Here is the target, the Gp37 protein from Moraxellaceae: MADSMTLAILASVREKLRQDLPSIEVDLFPDNPASYRFIHPVGAVLIGHQGSDYEMTDDTHAIVQTRKLTFSLTVFGRGVRHDKGAIALLDKVRAVITGFRPKHCNKIHLVSERYLHQDGGAWQYELKVRTETQSVEVCQPDTRPKLVKIHTRQPFDPPNSTLKKKNP

And here is the starting design, a 68-residue minibinder: MERIIRELESLAEALQRFGDDLNDRLSAIVRASGGDDEVEDAKDRIMIAHFAAKNAVRNLLEEYRRAQ

Modelled complex:
């Protein structure tokens, strides 16, 4: 199991696509993307984390931000306009992924799609999608001090009037 | 269990390397046939079977990882 939240999110997208599109190759981009060879006879989808943008909240007690995660889905096909080609596969990928809720996230929405590259009869399109999750500063559970009743001794003894300060 | 996982990982890597070589050799056979449609269809079936075997190894590996 991946300990990384980001990797867990990517894995859930991968498994959704594998489940619904079993006739193609689906995987994350390898560590060296240039080493990937598209050899599947039908098609492939490679998943990459493009990045995240963060929005501030108005919570003054802790940093809580909406994390907007953007993924690229690179679609590989064996033709472009063919009914089993890259455009047809892109349409299927779009249908599978729109509205899917990855682990820890809101439903995925579409951002953009575009042609990338053609090489040796392999056509590549990018579907860029986005979802949202929360990013929270690391803090200890409920470390707010409870109000300590200030001991207000009454009062035959004025010289002993120093109030205790609370310590956390 | 750790040994089984390492062996399955090694097998998955070997299947990956074999898949590239298999595709190269089958492509050469298709070219030698002059692009014969039946030879090309056979190549596609062989590559699909290769990916099915690779997927089966990957699924078994994931079952062992979940049990750990």
């Amino acid at each position: 199991m991946a300990d990384s939240m980001t990797l867990a999110i990517l894995a859930s997208v991968r498994e959704k696509l594998r489940q619904d599109l079993p006739s193609i190759e689906v995987d994350l981009f390898p560590d060296n993307p240039a080493s990937y060879r598209f050899i599947h006879p039908v098609g492939a989808v490679l998943i990459g984390h493009q990045g995240s943008d963060y929005e501030m909240t108005d919570d003054t007690h802790a940093i809580v931000q909406t994390r907007k995660l953007t993924f690229s889905l690179t679609v590989f096909g064996r033709g472009v306009r063919h009914d089993k080609g890259a455009i047809a596969l892109l349409d299927k990928v779009r249908a599978v992924i729109t509205g899917f809720r990855p682990k820890h996230c809101n439903k995925i929405h579409l951002v953009s799609e575009r042609y990338l590259h053609q090489d040796g009869g392999a056509w590549q399109y990018e579907l860029k999608v986005r979802t949202e999750t929360q990013s929270v500063e690391v803090c200890q559970p409920d470390t707010r001090p409870k109000l300590v009743k200030i001991h207000t001794r009454q009062p035959f003894d004025p010289p002993n009037s120093t109030l205790k300060k609370k310590n956390p | 269990m750790e040994r089984i996982i390492r062996e399955l990982e090694s097998l998955a890597e070997a299947l990956q390397r074999f898949g590239d070589d298999l595709n190269d050799r089958l492509s050469a056979i298709v070219r030698a046939s002059g692009g014969d449609d039946e030879v090309e269809d056979a190549k596609d079936r062989i590559m699909i079977a290769h990916f099915a075997a690779k997927n089966a190894v990957r699924n078994l590996l994931e079952e062992y990882r979940r049990a750990q």

The site centred on a target loop carrying R37, I39, H40 and P41. Around it lay E25 and D27 on a strand, R14, E15 and R18 on a helix, and R78 on another loop. The binder faced it with D20, N23 and D24 from its first helix, and D44, M47, I48, F51 and R58 from its second. Every structure and binding effect you will meet was predicted by computer, and none was measured in a laboratory.

The first trial, D24->E, was predicted to impair binding. The binder's aspartate had formed a salt bridge with target R37. Glutamate keeps the charge and reaches farther, but the variant could not be placed reliably on the target, so a spacing problem is only a guess. D24 stayed.

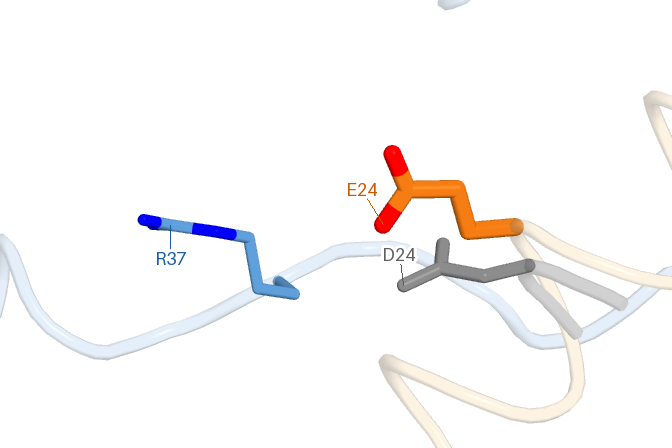
The D24->E replacement near target R37, with the old side chain in gray, the new one in orange and target residues in blue. These views use one predicted model apiece and draw its polar contacts as dashes; the description keeps to bonds found in a majority of the models.

Trial 2, R58->D, brought a large predicted loss. The arginine had sat close to the target's R18, positive beside positive, so reversing the charge might sound helpful. Yet no trustworthy binding pose emerged, leaving no new contacts to explain the result. R58 was retained.

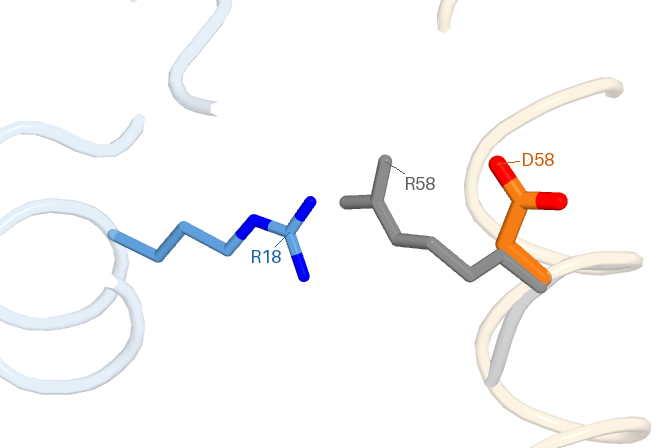
R58->D near target R18, with the variant laid onto the earlier design's pose.

Trial 3 combined D20->N with A53->I, for a predicted gain. Binder position 20 rested against target R37 before and after, while position 53, on the second helix, made no lasting target contact in either form. Elsewhere, the binder's E62 gained a salt bridge with target R18 and came near the like-charged E15. Neither replacement can take the credit alone, and both entered the best design so far.

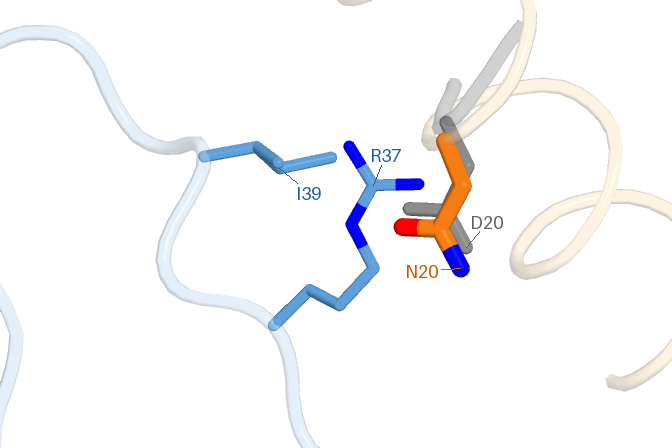
D20->N beside target R37 and I39.

In trial 4, N20->Y was predicted to improve binding. Asparagine had simply leaned on target R37. Tyrosine kept that contact, hydrogen-bonded to the backbone of R37 and also packed against I39. A broad ring tipped with a hydroxyl probably suits this loop, which offers both greasy surface and backbone polar groups. Y20 was carried forward.

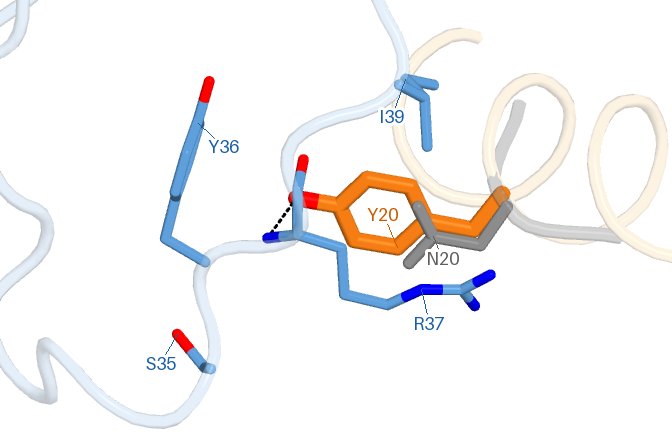
N20->Y with target S35, Y36, R37 and I39.

One helical turn along, trial 5 made N23->Y, which was predicted to be advantageous. Old and new side chains both lay against target I39, so the partner was unchanged. Presumably an aromatic ring covers a hydrophobic isoleucine better than a small polar amide does. Y23 joined the best design so far.

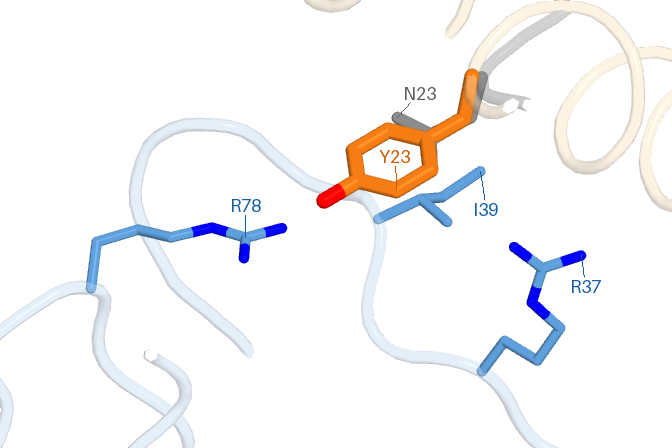
N23->Y among target R37, I39 and R78.

Trial 6 paired Y20->L with R58->T and was predicted to be very damaging. The binder adopted a different pose, with leucine against target P41 and without the tyrosine's hydrogen bond or its packing on R37 and I39. Binder R58, though still near target R18, had by now formed a salt bridge with D27, whereas threonine held no steady contact. Either replacement could be responsible, and neither was kept.

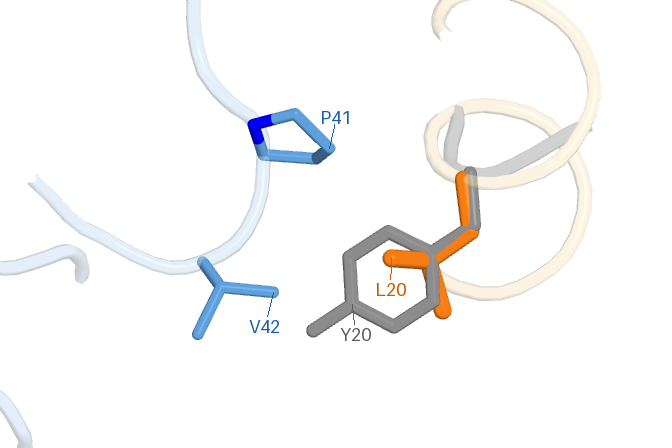
Y20->L near target P41 and V42, with the old binder laid onto the new pose.

With F51->S, trial 7 gave a predicted loss. On the second helix, the phenylalanine had packed against the target's E25, I39 and H40. Serine only grazed H40, probably being too small to fill that space, and the bridge from binder E62 to target R18 disappeared too. F51 remained.

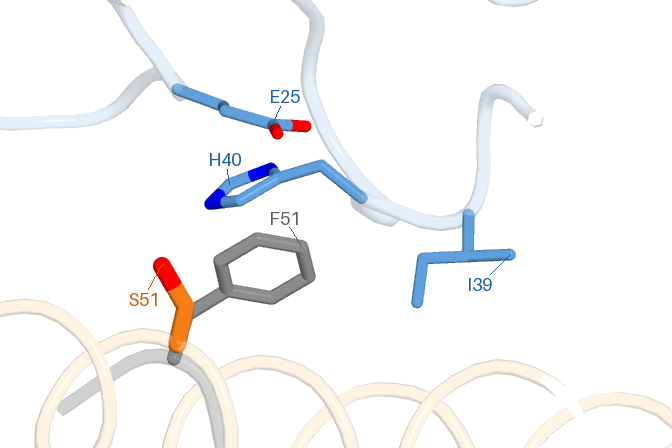
F51->S facing target E25, I39 and H40.

Trial 8, F51->A, was predicted to impair binding severely and was discarded. Alanine likewise gave up the ring's packing, merely brushing target H40, and E62 again lost its bridge to R18. The contacts do not explain why alanine fared worse than serine.

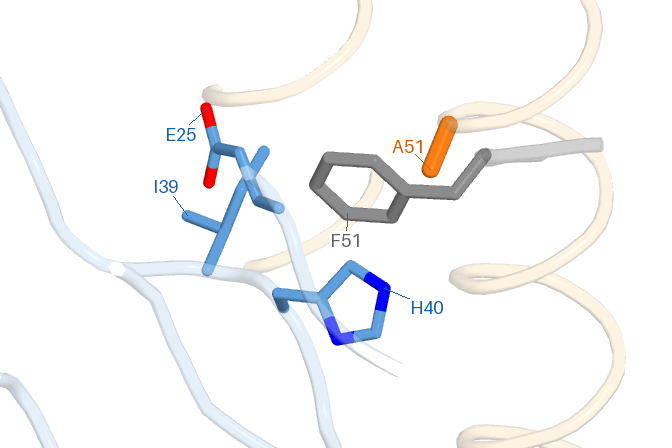
F51->A with target E25, I39 and H40.

F51->N, in trial 9, was predicted to be damaging. Asparagine did reach the target's E25 and H40, but it missed I39, and the E62 bridge to R18 was absent. Touching the polar neighbours was apparently not enough, and phenylalanine stayed.

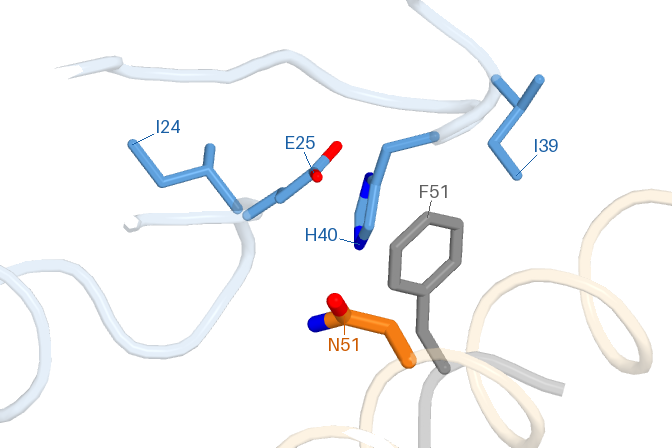
F51->N near target I24, E25, I39 and H40.

Trial 10 tried Y23->W, which was predicted to be tolerated, with essentially no change. Tryptophan kept the tyrosine's packing on target I39 and added contact with R78. Either ring seems to cover I39 adequately, and the extra reach bought nothing evident, so Y23 was retained.

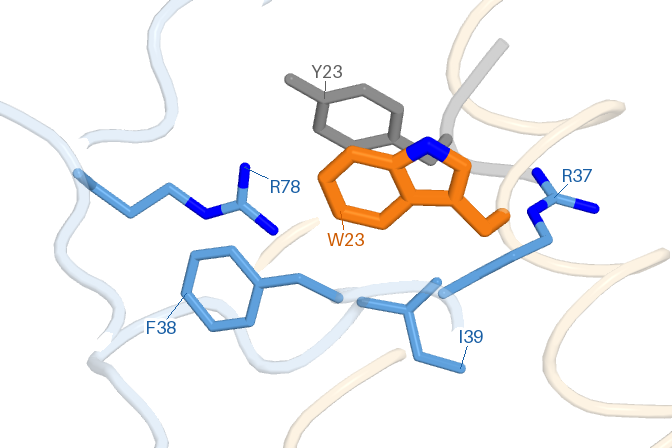
Y23->W beside target R37, F38, I39 and R78.

A predicted loss followed F51->H in trial 11. Histidine is aromatic, but smaller and more polar than phenylalanine. Like asparagine, it met target E25 and H40 while losing I39, and binder E62 lost its bridge to R18. This suggests that the ring must be large or hydrophobic enough to engage I39. The replacement was dropped.

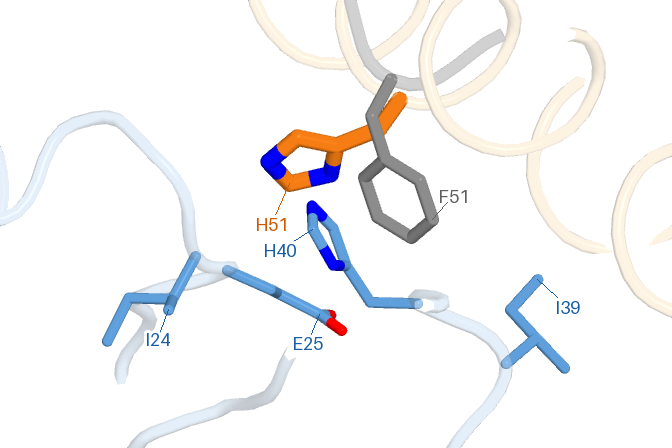
F51->H with target I24, E25, I39 and H40.

Trial 12 made G19->V and E62->Q together, at a large predicted loss. On the first helix, glycine had scarcely touched target I39. Valine packed against it, while the binder's M47 lost its own contact there. Glutamate 62, although close to the target's E15, had been forming salt bridges with R14 and R18, and neutral glutamine only skimmed R14. Crowding, lost charge or both could be to blame, and the pair was set aside.

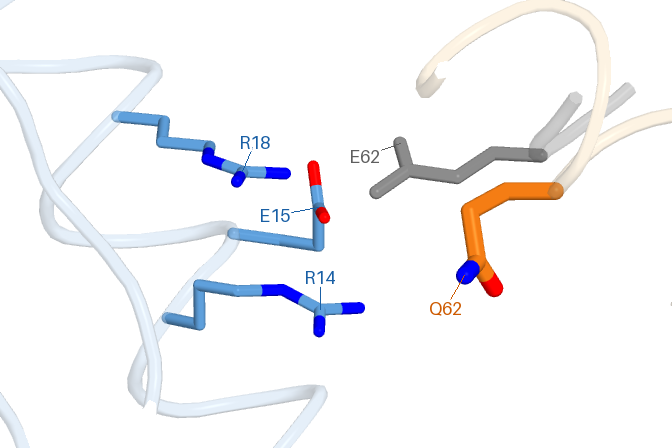
E62->Q opposite target R14, E15 and R18.

In trial 13, E62->W was predicted to impair binding. Tryptophan packed against target A11 in place of the salt bridges with R14 and R18. A bulky, uncharged ring probably matches this charged helix poorly, and E62 stayed.

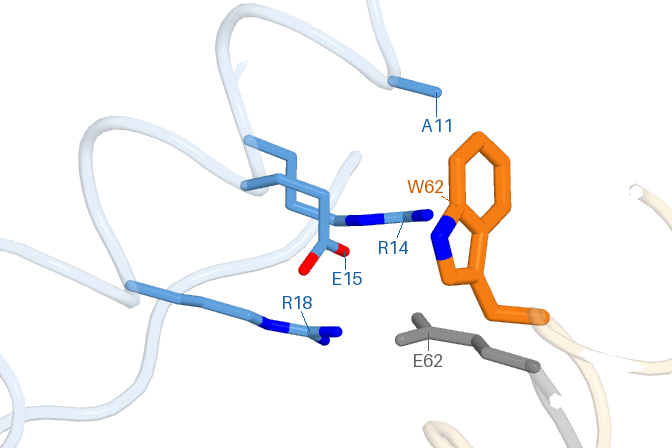
E62->W with target A11, R14, E15 and R18.

Trial 14, F51->Y, left predicted binding about the same. Tyrosine preserved the packing on target E25, I39 and H40, and added a hydrogen bond to E25. The shared ring seems to be what mattered, since the new bond brought no clear benefit. The best design so far kept F51.

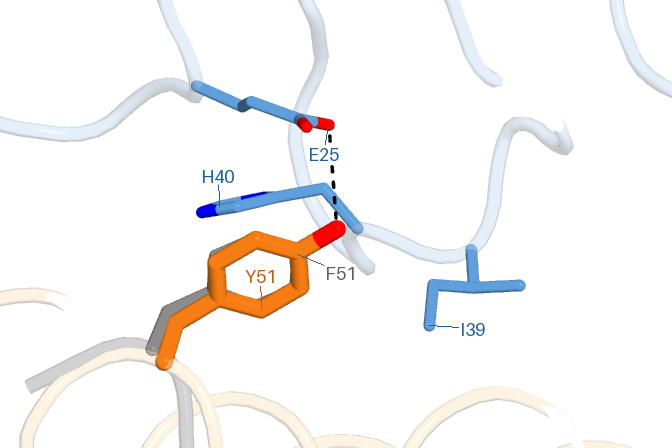
F51->Y against target E25, I39 and H40.

For trial 15, I48->G and F51->I, the prediction was a heavy loss. Binder I48 had packed against target P41, which glycine hardly reached, and isoleucine at 51 kept only H40 of the ring's partners. Binder Y23 gained a hydrogen bond to target R78, while E62 lost its bridge to R18. Glycine can also loosen a helix, but the effects cannot be separated. Both replacements were dropped.

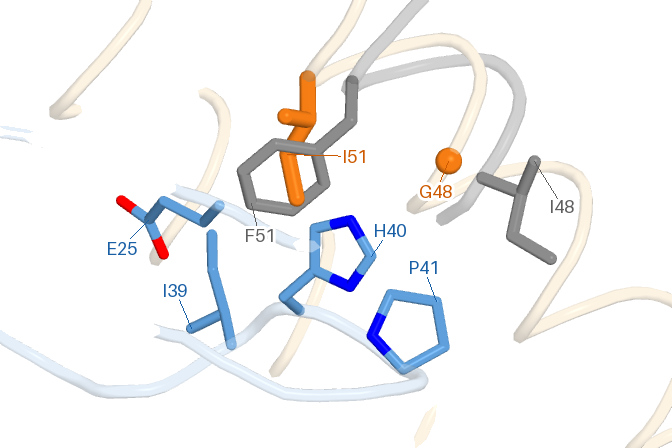
F51->I and I48->G with target E25, I39, H40 and P41.

Trial 16 coupled G35->D with E62->D and was predicted to be tolerated, with no clear gain or loss. Position 35, in the binder's loop, had no steady target contact before or after. The shorter acid at 62 lost the salt bridges to target R14 and R18 while staying near E15. Those bridges may therefore be dispensable if the negative charge remains, although the loop replacement could have masked a cost. Neither was adopted.

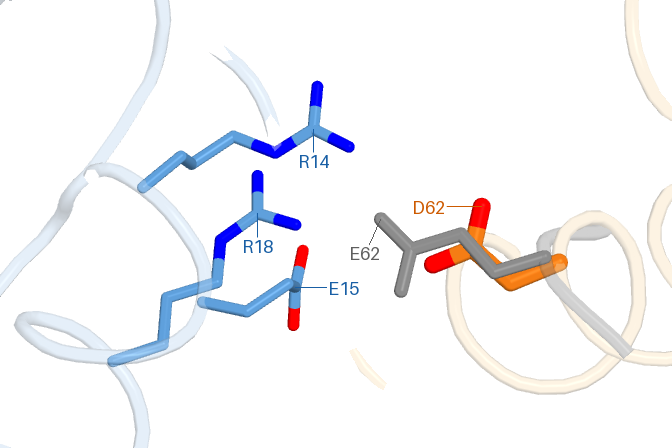
E62->D near target R14, E15 and R18.

Trial 17, G19->I, was predicted to be severely damaging. Isoleucine packed against target I39 where glycine had only brushed it, and binder E62 lost its bridge to R18. Together with the valine variant, this suggests that a branched side chain here crowds the interface or disturbs the helix. G19 stayed.

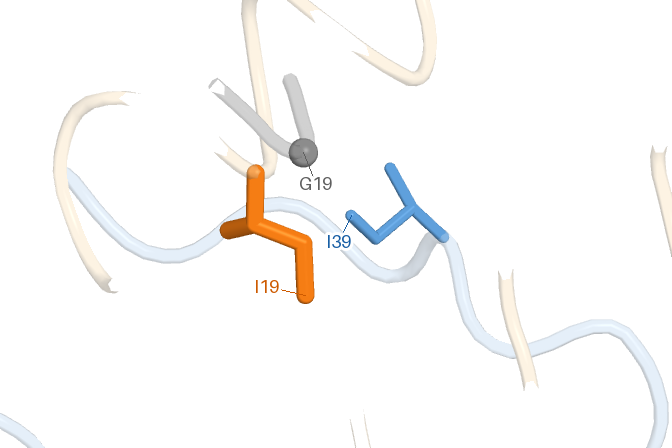
G19->I next to target I39.

The best design overall was thus the one from trial 5, carrying D20->Y, N23->Y and A53->I. It showed a large predicted gain over the start, with a confidently modelled interface, and this was its sequence: MERIIRELESLAEALQRFGYDLYDRLSAIVRASGGDDEVEDAKDRIMIAHFAIKNAVRNLLEEYRRAQ

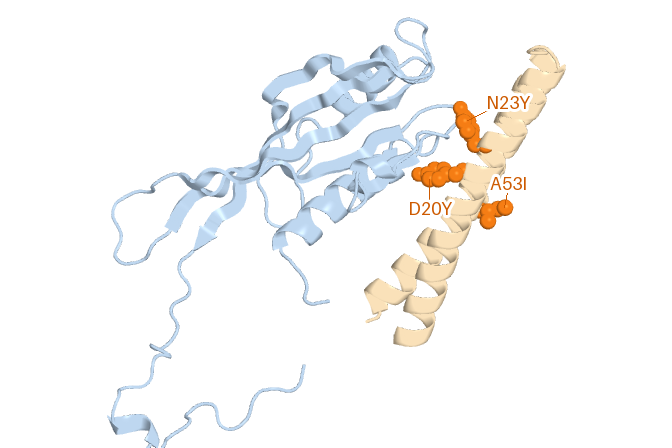
The whole final complex, with the target in pale blue, the binder in pale orange and side chains that differ from the start as orange spheres.

So what does this target want? The predictions favor aromatic rings gathered around its I39: tyrosine at binder position 20, where it also bonds to the R37 backbone, tyrosine or tryptophan at 23, and phenylalanine or tyrosine at 51. Binder D44, M47 and I48 cover target P41, though none was tested alone. Around that core, the predictions favor keeping D24 opposite target R37, R58 near D27, and an acidic residue at 62 facing the helix that carries R14 and R18. They argue against smaller side chains at 51, a longer acid at 24, charge reversal at 58, tryptophan at 62, and branched bulk in place of the glycine at 19.